Designing a minibinder for a Chloroflexota antibiotic biosynthesis monooxygenase

A surface that mixes aromatic and aliphatic side chains with charged ones poses a chemical problem: a binder has to cover the oily parts without stranding polar groups away from water or a partner. The site considered here, formed by helices, strands and loops of an antibiotic biosynthesis monooxygenase from Chloroflexota, is such a surface. Every structure and binding outcome below comes from computation, and none from experiment.

The target sequence: MEVVMYIFQVHHYIKPESVEAYKSATLENALKTRLEPGVLRFEFFQDTADPTHFSLFEVYADMAARDAHLETEHFLKWKDVYLATQARKGEGHEFIAIYPEEGEWKKV

The starting binder, 71 residues long: SASVEADLGLSPKERAAALAREAGFPPGYLSPSEKEVVERIHDSASPEERRRLRDDLVEQLRDEKESLLPR

Folding the sequences together gives this model.
């Protein structure tokens, strides 16, 4: 099967004193990002056991949609905030869709 | 990077785009703060220092992939 969808899970580790600034900036970015036509998911979570640990789950219809996101004003504004607030380097992983299968994902 | 000499003839926007592409990102990937760093590198000291600082920035951008976009 040809895989065209881009699925990405990241973990961010934030300085304790910067958690509120990071959450505010990331929420603003997420609200604008969900309006981008090629973004199928952009979901933002905080770890219940560690309030300085966050995760984002991102699904793009294709690589062009991901690349367009990386050039948006809201992403670039957020990137400066994230890089200033991280306590250490984040972690990211790329996935393929097993269920639901690619092609069954609809923008929420 | 091998592109320091090519960068000397570029506009600020073109310099940022070249670094983004070298790191494996779309040409508009650099944030406002990162673009300022690119211009400080361009305006600074010796050709050797510019090469070193430019290579450091490309490596930093590549490291951002692990936090922002894996692969």
């Amino acid at each position: 099967m040809e895989v065209v969808m881009y699925i990405f899970q990241v973990h961010h580790y934030i300085k304790p004193e910067s958690v509120e600034a990071y959450k505010s900036a990331t929420l603003e970015n997420a609200l604008k990002t969900r309006l981008e036509p090629g973004v199928l998911r952009f979901e933002f979570f905080q770890d219940t056991a560690d309030p300085t640990h966050f995760s984002l789950f991102e699904v793009y219809a294709d690589m062009a949609a991901r690349d367009a996101h990386l050039e948006t004003e809201h992403f670039l504004k957020w990137k400066d905030v994230y890089l200033a607030t991280q306590a250490r380097k984040g972690e990211g992983h790329e996935f393929i869709a097993i269920y639901p299968e690619e092609g069954e994902w609809k923008k929420v | 990077s091998a592109s320091v000499e090519a960068d000397l003839g570029l506009s600020p926007k073109e310099r940022a785009a070249a670094l983004a592409r070298e790191a494996g990102f779309p040409p508009g990937y650099l944030s406002p703060s990162e673009k300022e760093v690119v211009e400080r590198i361009h305006d600074s000291a010796s050709p050797e220092e510019r090469r070193r600082l430019r290579d450091d920035l490309v490596e930093q951008l590549r490291d951002e992939k692990e936090s922002l976009l894996p692969r």

Each design adds mutations to the running best, initially the starting binder, and is compared with it.

1. Does the L30V, L68R design bind better or worse than the running best? Far worse, by prediction. Binder L68 originally rests against target W78, K79 and Y82, while binder L30 only grazes the surface. The new design cannot be placed reliably. A charge in that aromatic patch is a plausible cause, though L30V may contribute.

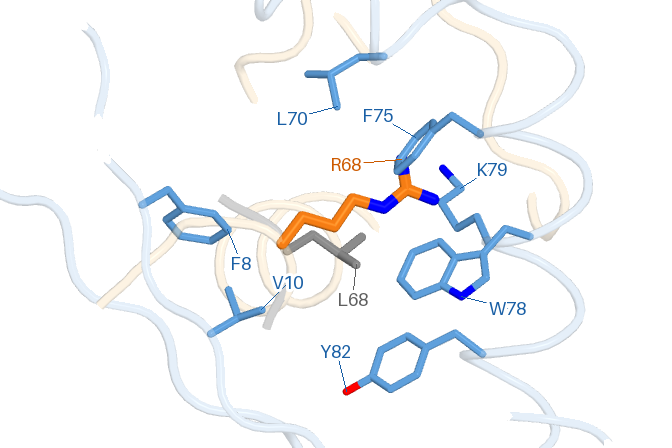
L68R overlaid on the earlier pose near target W78, K79 and Y82, with the old side chain gray, the new one orange and target residues blue. Throughout, dashed lines are the polar contacts of just the one model drawn; the discussion ignores those that don't recur across predictions.

2. Does the Y29W, L30D design lose or gain affinity? It is predicted to lose a great deal. Binder Y29 lies against target L70, F75 and K79, and no dependable binding arrangement survives the mutations. Tryptophan may be too bulky there, or the neighboring aspartate may unsettle the binder loop.

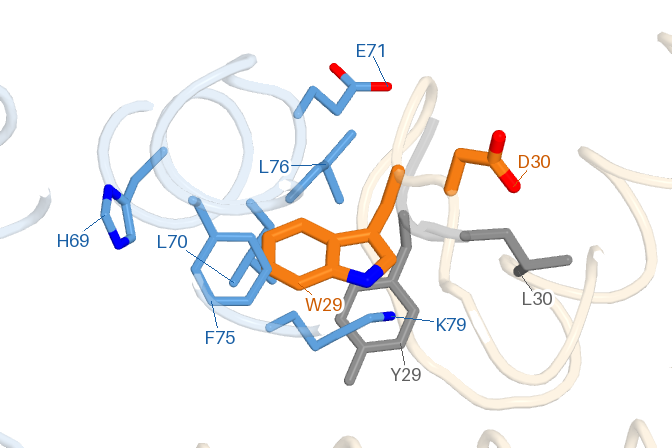
Y29W and L30D overlaid on the earlier pose near target L70, F75, L76 and K79.

3. Where does E64Q stand relative to the running best? Ahead in predicted binding, so it is carried forward. In the binder's fourth helix, a salt bridge to target K79 becomes a hydrogen bond, and contact with target L83 remains. A neutral amide may be cheaper than a carboxylate to bury beside leucine.

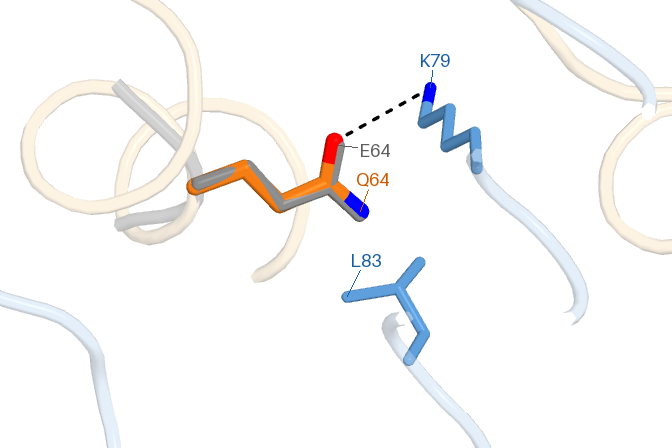
E64Q beside target K79 and L83.

4. Does S31Y make the binder stick better? No, modelled binding is much worse. Binder S31, in a loop, hydrogen-bonds to target D80, whereas the tyrosine design finds no convincing fit. Both residues carry a hydroxyl, but the ring probably needs more room than this spot offers.

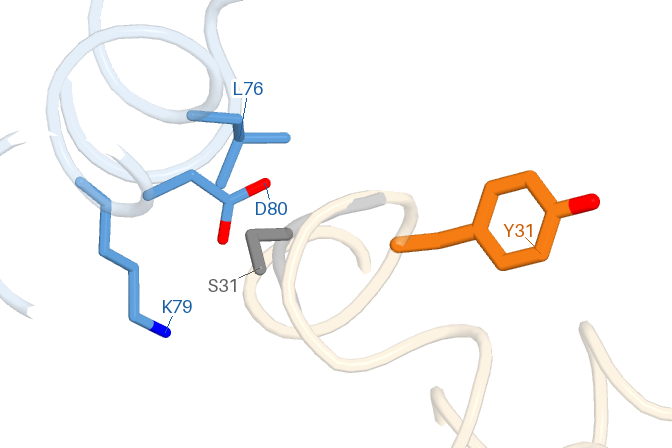
S31Y overlaid on the earlier pose near target L76, K79 and D80.

5. Is P32L with L68V better, worse or a tie? Worse, as computed. Binder residue 32 leaves target L76 and only brushes D80. Binder residue 68 exchanges target W78, K79 and Y82 for F75 alone. Valine may be too short, although losing proline from the third helix could also matter.

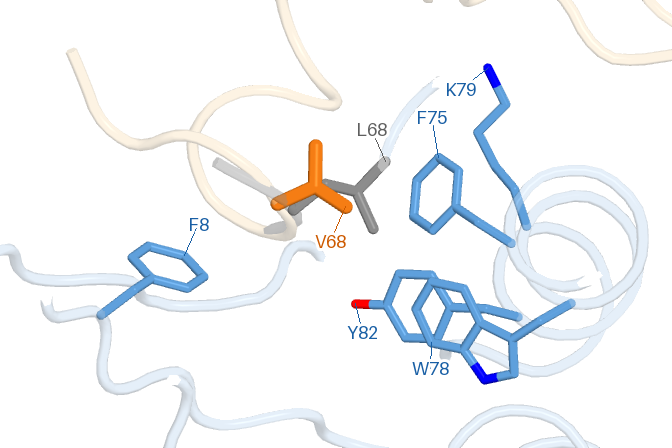
L68V among target F75, W78, K79 and Y82.

6. Would L30G with S33W bind better or worse than the running best? Predicted binding drops sharply. Binder S33 hydrogen-bonds to target D80 through both backbone and side chain, and the new design has no trustworthy placement. Tryptophan may crowd that contact, while glycine may loosen the preceding loop.

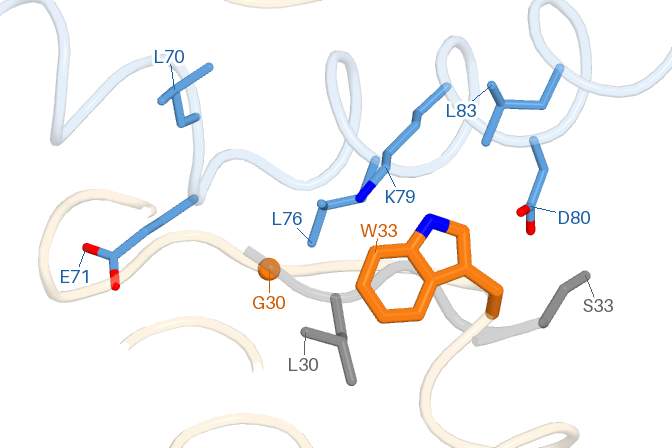
S33W and L30G overlaid on the earlier pose near target L76, K79, D80 and L83.

7. Is affinity lost or gained with P26K and Q64Y? Much is lost in the prediction. Binder K26 forms a salt bridge with target D67 but gives up proline's contacts with target L70 and E71. Binder Y64 lies against target K79, Y82 and L83 without glutamine's hydrogen bond. Backbone hydrogen bonds to target E71 and H12 also disappear, suggesting that the new contacts come at the expense of the wider fit.

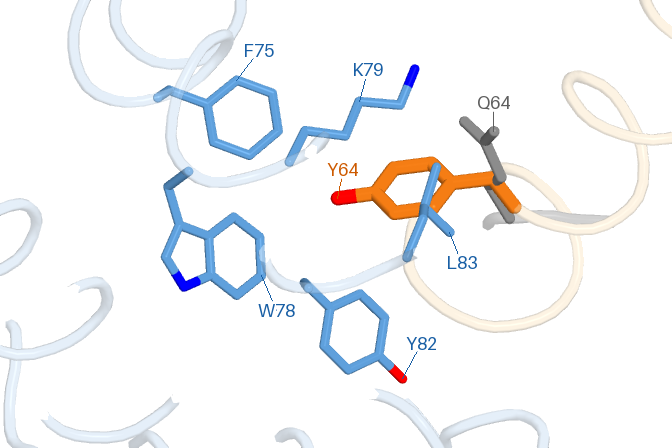
Q64Y near target K79, Y82 and L83.

8. Where does the L68I, P70V design stand against the running best? It is predicted to be ahead, and both mutations are kept. Binder I68 holds on to target W78 and trades K79 and Y82 for F75. Binder V70 retains the backbone hydrogen bond to target Y6 and contact with F8 and H93, adding G92 and E94. These branched side chains may fit well enough to offset lost contacts at binder P32 and Q64, but neither can be credited alone.

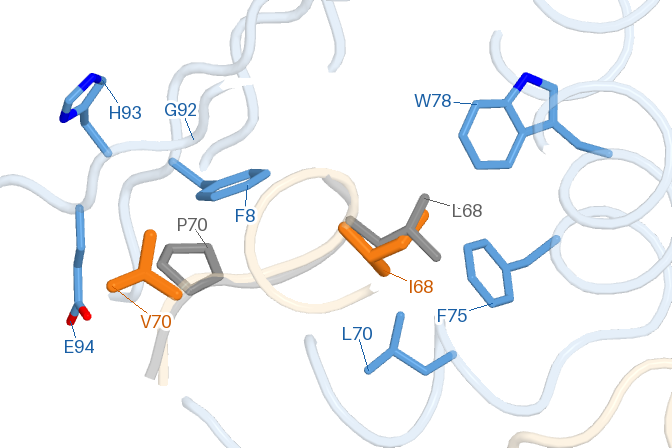
L68I and P70V with target F8, F75, W78, G92, H93 and E94.

9. Do S33L and R71V help the binder stick? No, they weaken predicted binding. Binder L33 keeps the backbone hydrogen bond to target D80 but has no hydroxyl for the side-chain one. At the binder's terminus, valine loses arginine's salt bridge to target E94 and moves against target F42, L56 and W78. The new oily contacts apparently do not repay the polar losses.

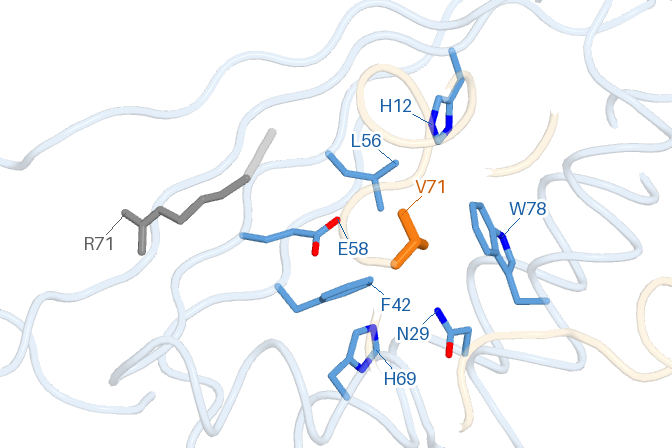
R71V near target F42, L56 and W78, with the old binder overlaid on the new pose.

10. Which describes G28R with V70F: better, worse or a tie? The prediction is worse. Binder R28 keeps the backbone hydrogen bond to target E71 and now leans on that residue, while binder F70 keeps valine's contacts except target H93. Such modest contact changes do not clearly explain the decline.

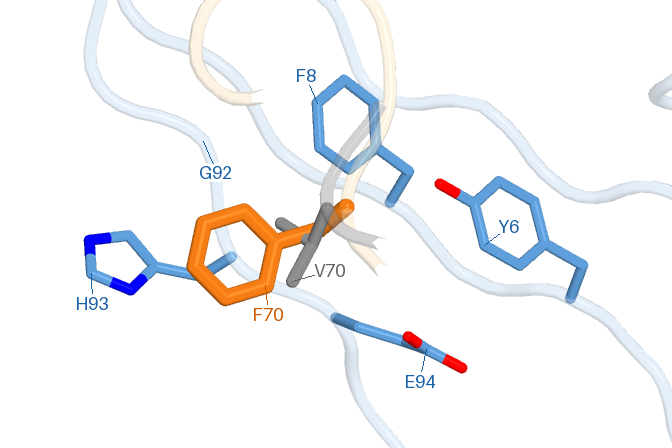
V70F beside target Y6, F8, G92, H93 and E94.

11. Does binding improve or drop with E66D and I68P? It is expected to drop. The shorter binder D66 loses the salt bridge to target K89 and the backbone pairing with G92. Binder P68 leaves target F75 and W78 for F8, V10, G90 and G92, and the binder shifts position. Proline, which lacks a backbone NH, may distort the end of the fourth helix.

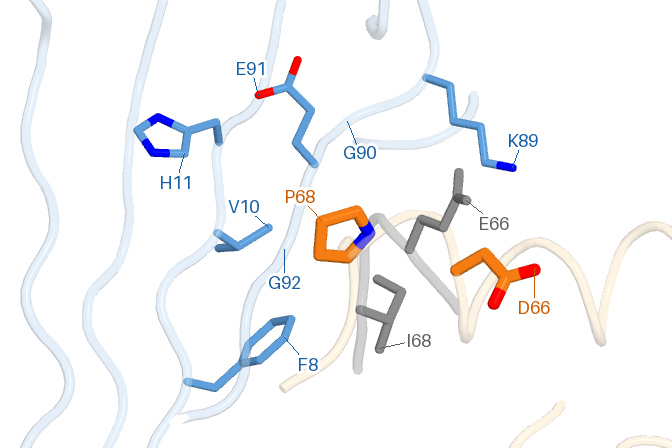
I68P and E66D near target F8, V10, K89, G90 and G92.

12. Does the E34R, L69D design lose affinity or preserve it? The computed loss is large, with no reliable bound arrangement. Beforehand, binder E34 forms a salt bridge with target K79, and binder L69 touches target R66 and L70. Arginine would confront the lysine with a like charge, and aspartate may be costly to bury, so either could be responsible.

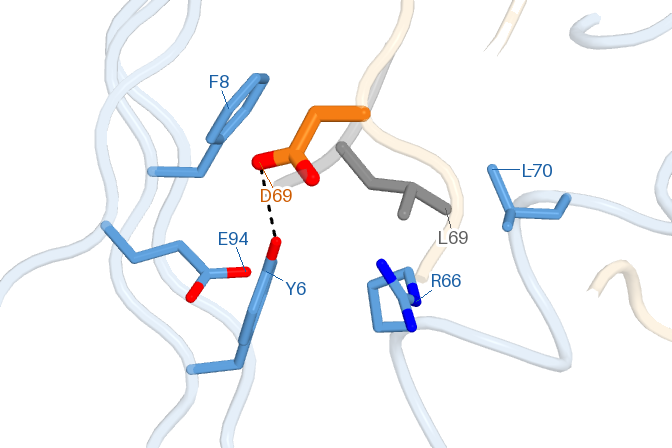
L69D near target Y6, F8, R66 and L70.

13. Where do G28Y and D63I leave the binder relative to the running best? Far behind in predicted binding. Binder Y28 preserves the backbone hydrogen bond to target E71 and adds contact with it, while binder residue 63 loses only a glancing touch on target K89. The contacts do not account for so large a fall. The loop may need backbone angles that glycine adopts most easily.

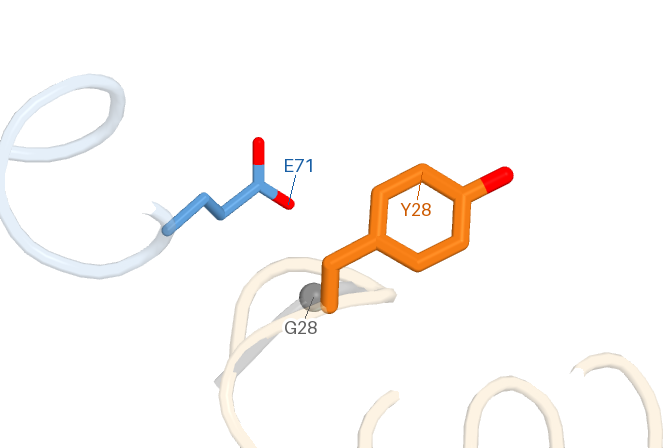
G28Y beside target E71.

14. Does the binder stick better with S67R and V70R? No, it binds worse in the model. Binder R67 gains a salt bridge to target E94 but forfeits serine's hydrogen bonds to target H12 and G90 and its contact with Y82. Binder R70 makes no lasting contact, abandoning valine's place on the target strands. The new charge pair seems a poor exchange for that close fit.

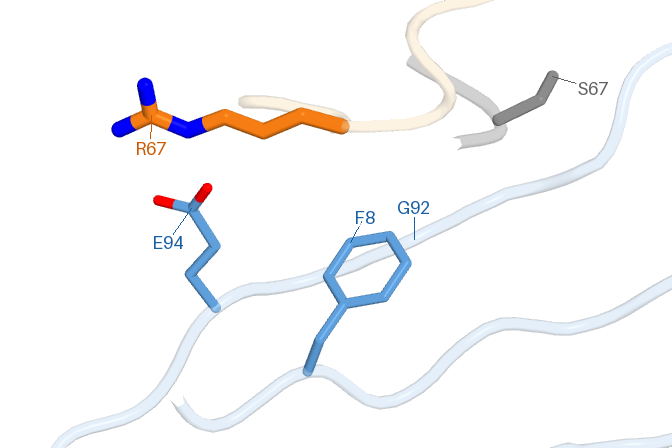
S67R near target F8, G92 and E94, with the old binder overlaid on the new pose.

15. Does I68A count as better, worse or a tie? Worse, by prediction. Binder residue 68 leaves target F75 and W78 for E91 and G92, and binder E66 loses its salt bridge to target K89. This lone mutation suggests that the aromatic patch needs more hydrophobic bulk than a methyl group supplies.

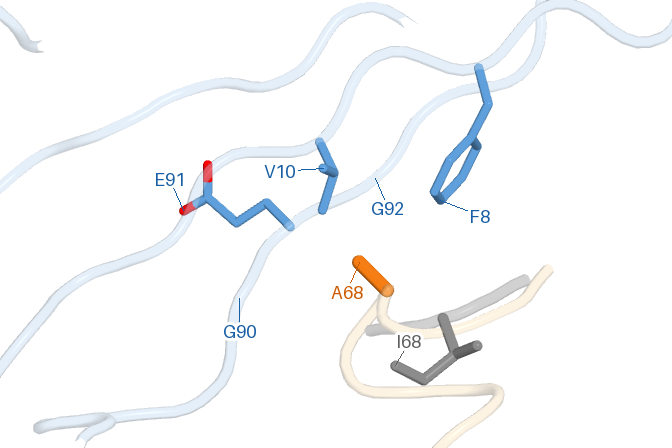
I68A near target G90, E91 and G92, with the old binder overlaid on the new pose.

16. Does L69Q bind better or worse than the running best? Neither: predicted binding is about the same, and the mutation is not kept. In the binder's tail, leucine sits against target R66 and L70, whereas glutamine only skims these and target Y6 and F8. The position appears to tolerate a neutral polar side chain.

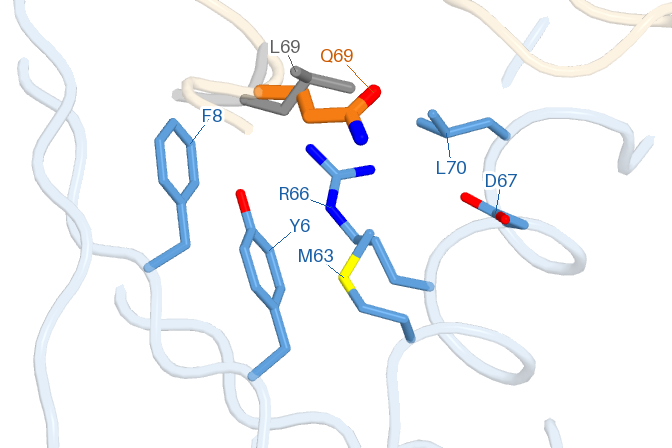
L69Q among target Y6, F8, R66 and L70.

17. Do Y29F and L69W cost affinity or add it? They are predicted to cost it. Binder F29 keeps all of tyrosine's contacts. Binder W69 moves from target R66 and L70 to F8, and binder R71 loses its salt bridge to target E94. That points toward tryptophan's bulk, although the pair leaves the cause unproven.

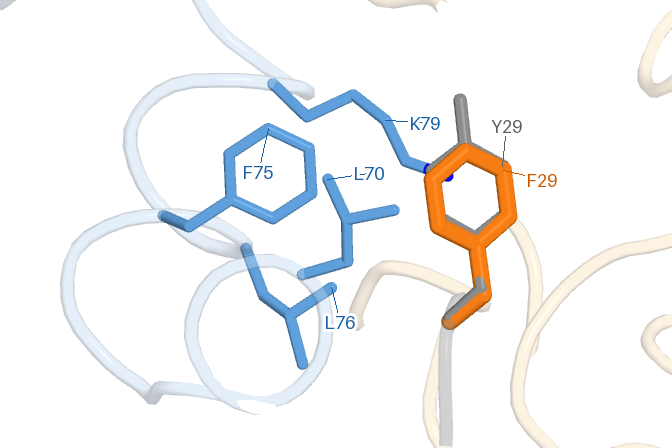
Y29F against target L70, F75, L76 and K79.

18. Where does the R15L, L69I design stand relative to the running best? Ahead, according to the prediction, and both mutations are kept. Binder residue 15, in the second helix, has no persistent target contact before or after, and binder I69 meets target R66 and L70 as leucine does. Binder P32 regains target L76 and binder Q64 its hydrogen bond to target K79, while binder E66 sits less closely on target K89. Subtly better seating is possible, but the contacts do not show which mutation helps.

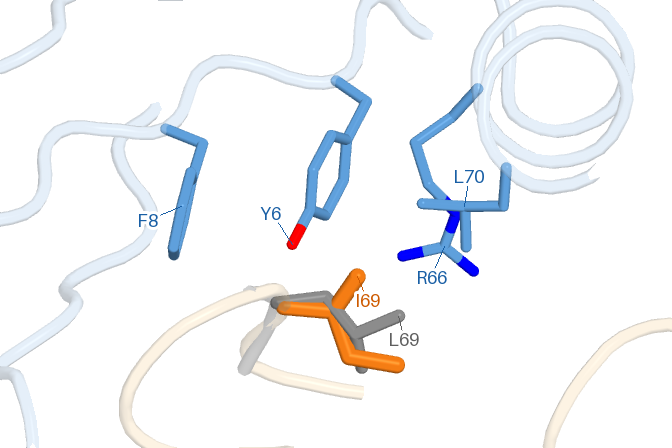
L69I with target Y6, F8, R66 and L70.

The best design overall carries R15L, E64Q, L68I, L69I and P70V. Its predicted binding is far better than the starting binder's, and its interface is modelled with confidence.

Its sequence: SASVEADLGLSPKELAAALAREAGFPPGYLSPSEKEVVERIHDSASPEERRRLRDDLVEQLRDQKESIIVR

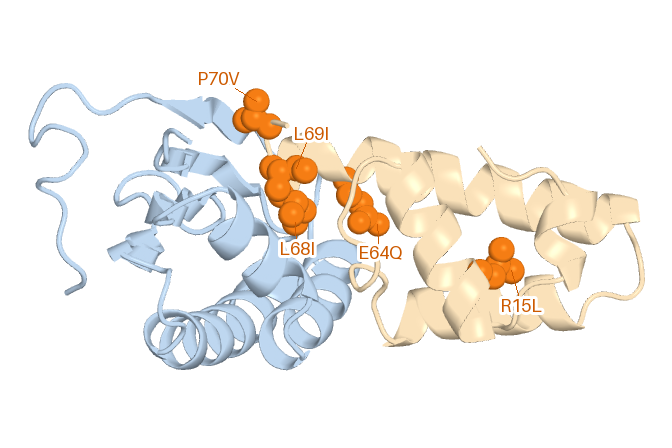
The whole final complex, with the target pale blue, the binder pale orange and side chains that differ from the start as orange spheres.

The predictions favor a binder that grips with two segments. In the first, binder P26, Y29 and P32 offer rings to the target helices, binder G28 bonds through its backbone to target E71, small hydroxyl-bearing S31 and S33 meet target D80, and acidic binder E34 pairs with target K79.

In the second, they favor neutral binder Q64 beside target K79 and L83, acidic binder D63 and E66 near target K89, and a small binder S67 bonding to target H12, Y82 and G90. Medium-sized, branched hydrophobic residues follow: binder I68 on target F75 and W78, the more tolerant position 69 on target R66 and L70, and binder V70 on target F8, H93 and E94. Binder R71 supplies a positive charge for target E94.

Much of the evidence comes from paired mutations, but the predictions argue against bulk at binder positions 28, 31 and 33, charge reversal at 34, short side chains or proline at 68, large aromatics at 69 and 70, and charges anywhere from 68 to 70.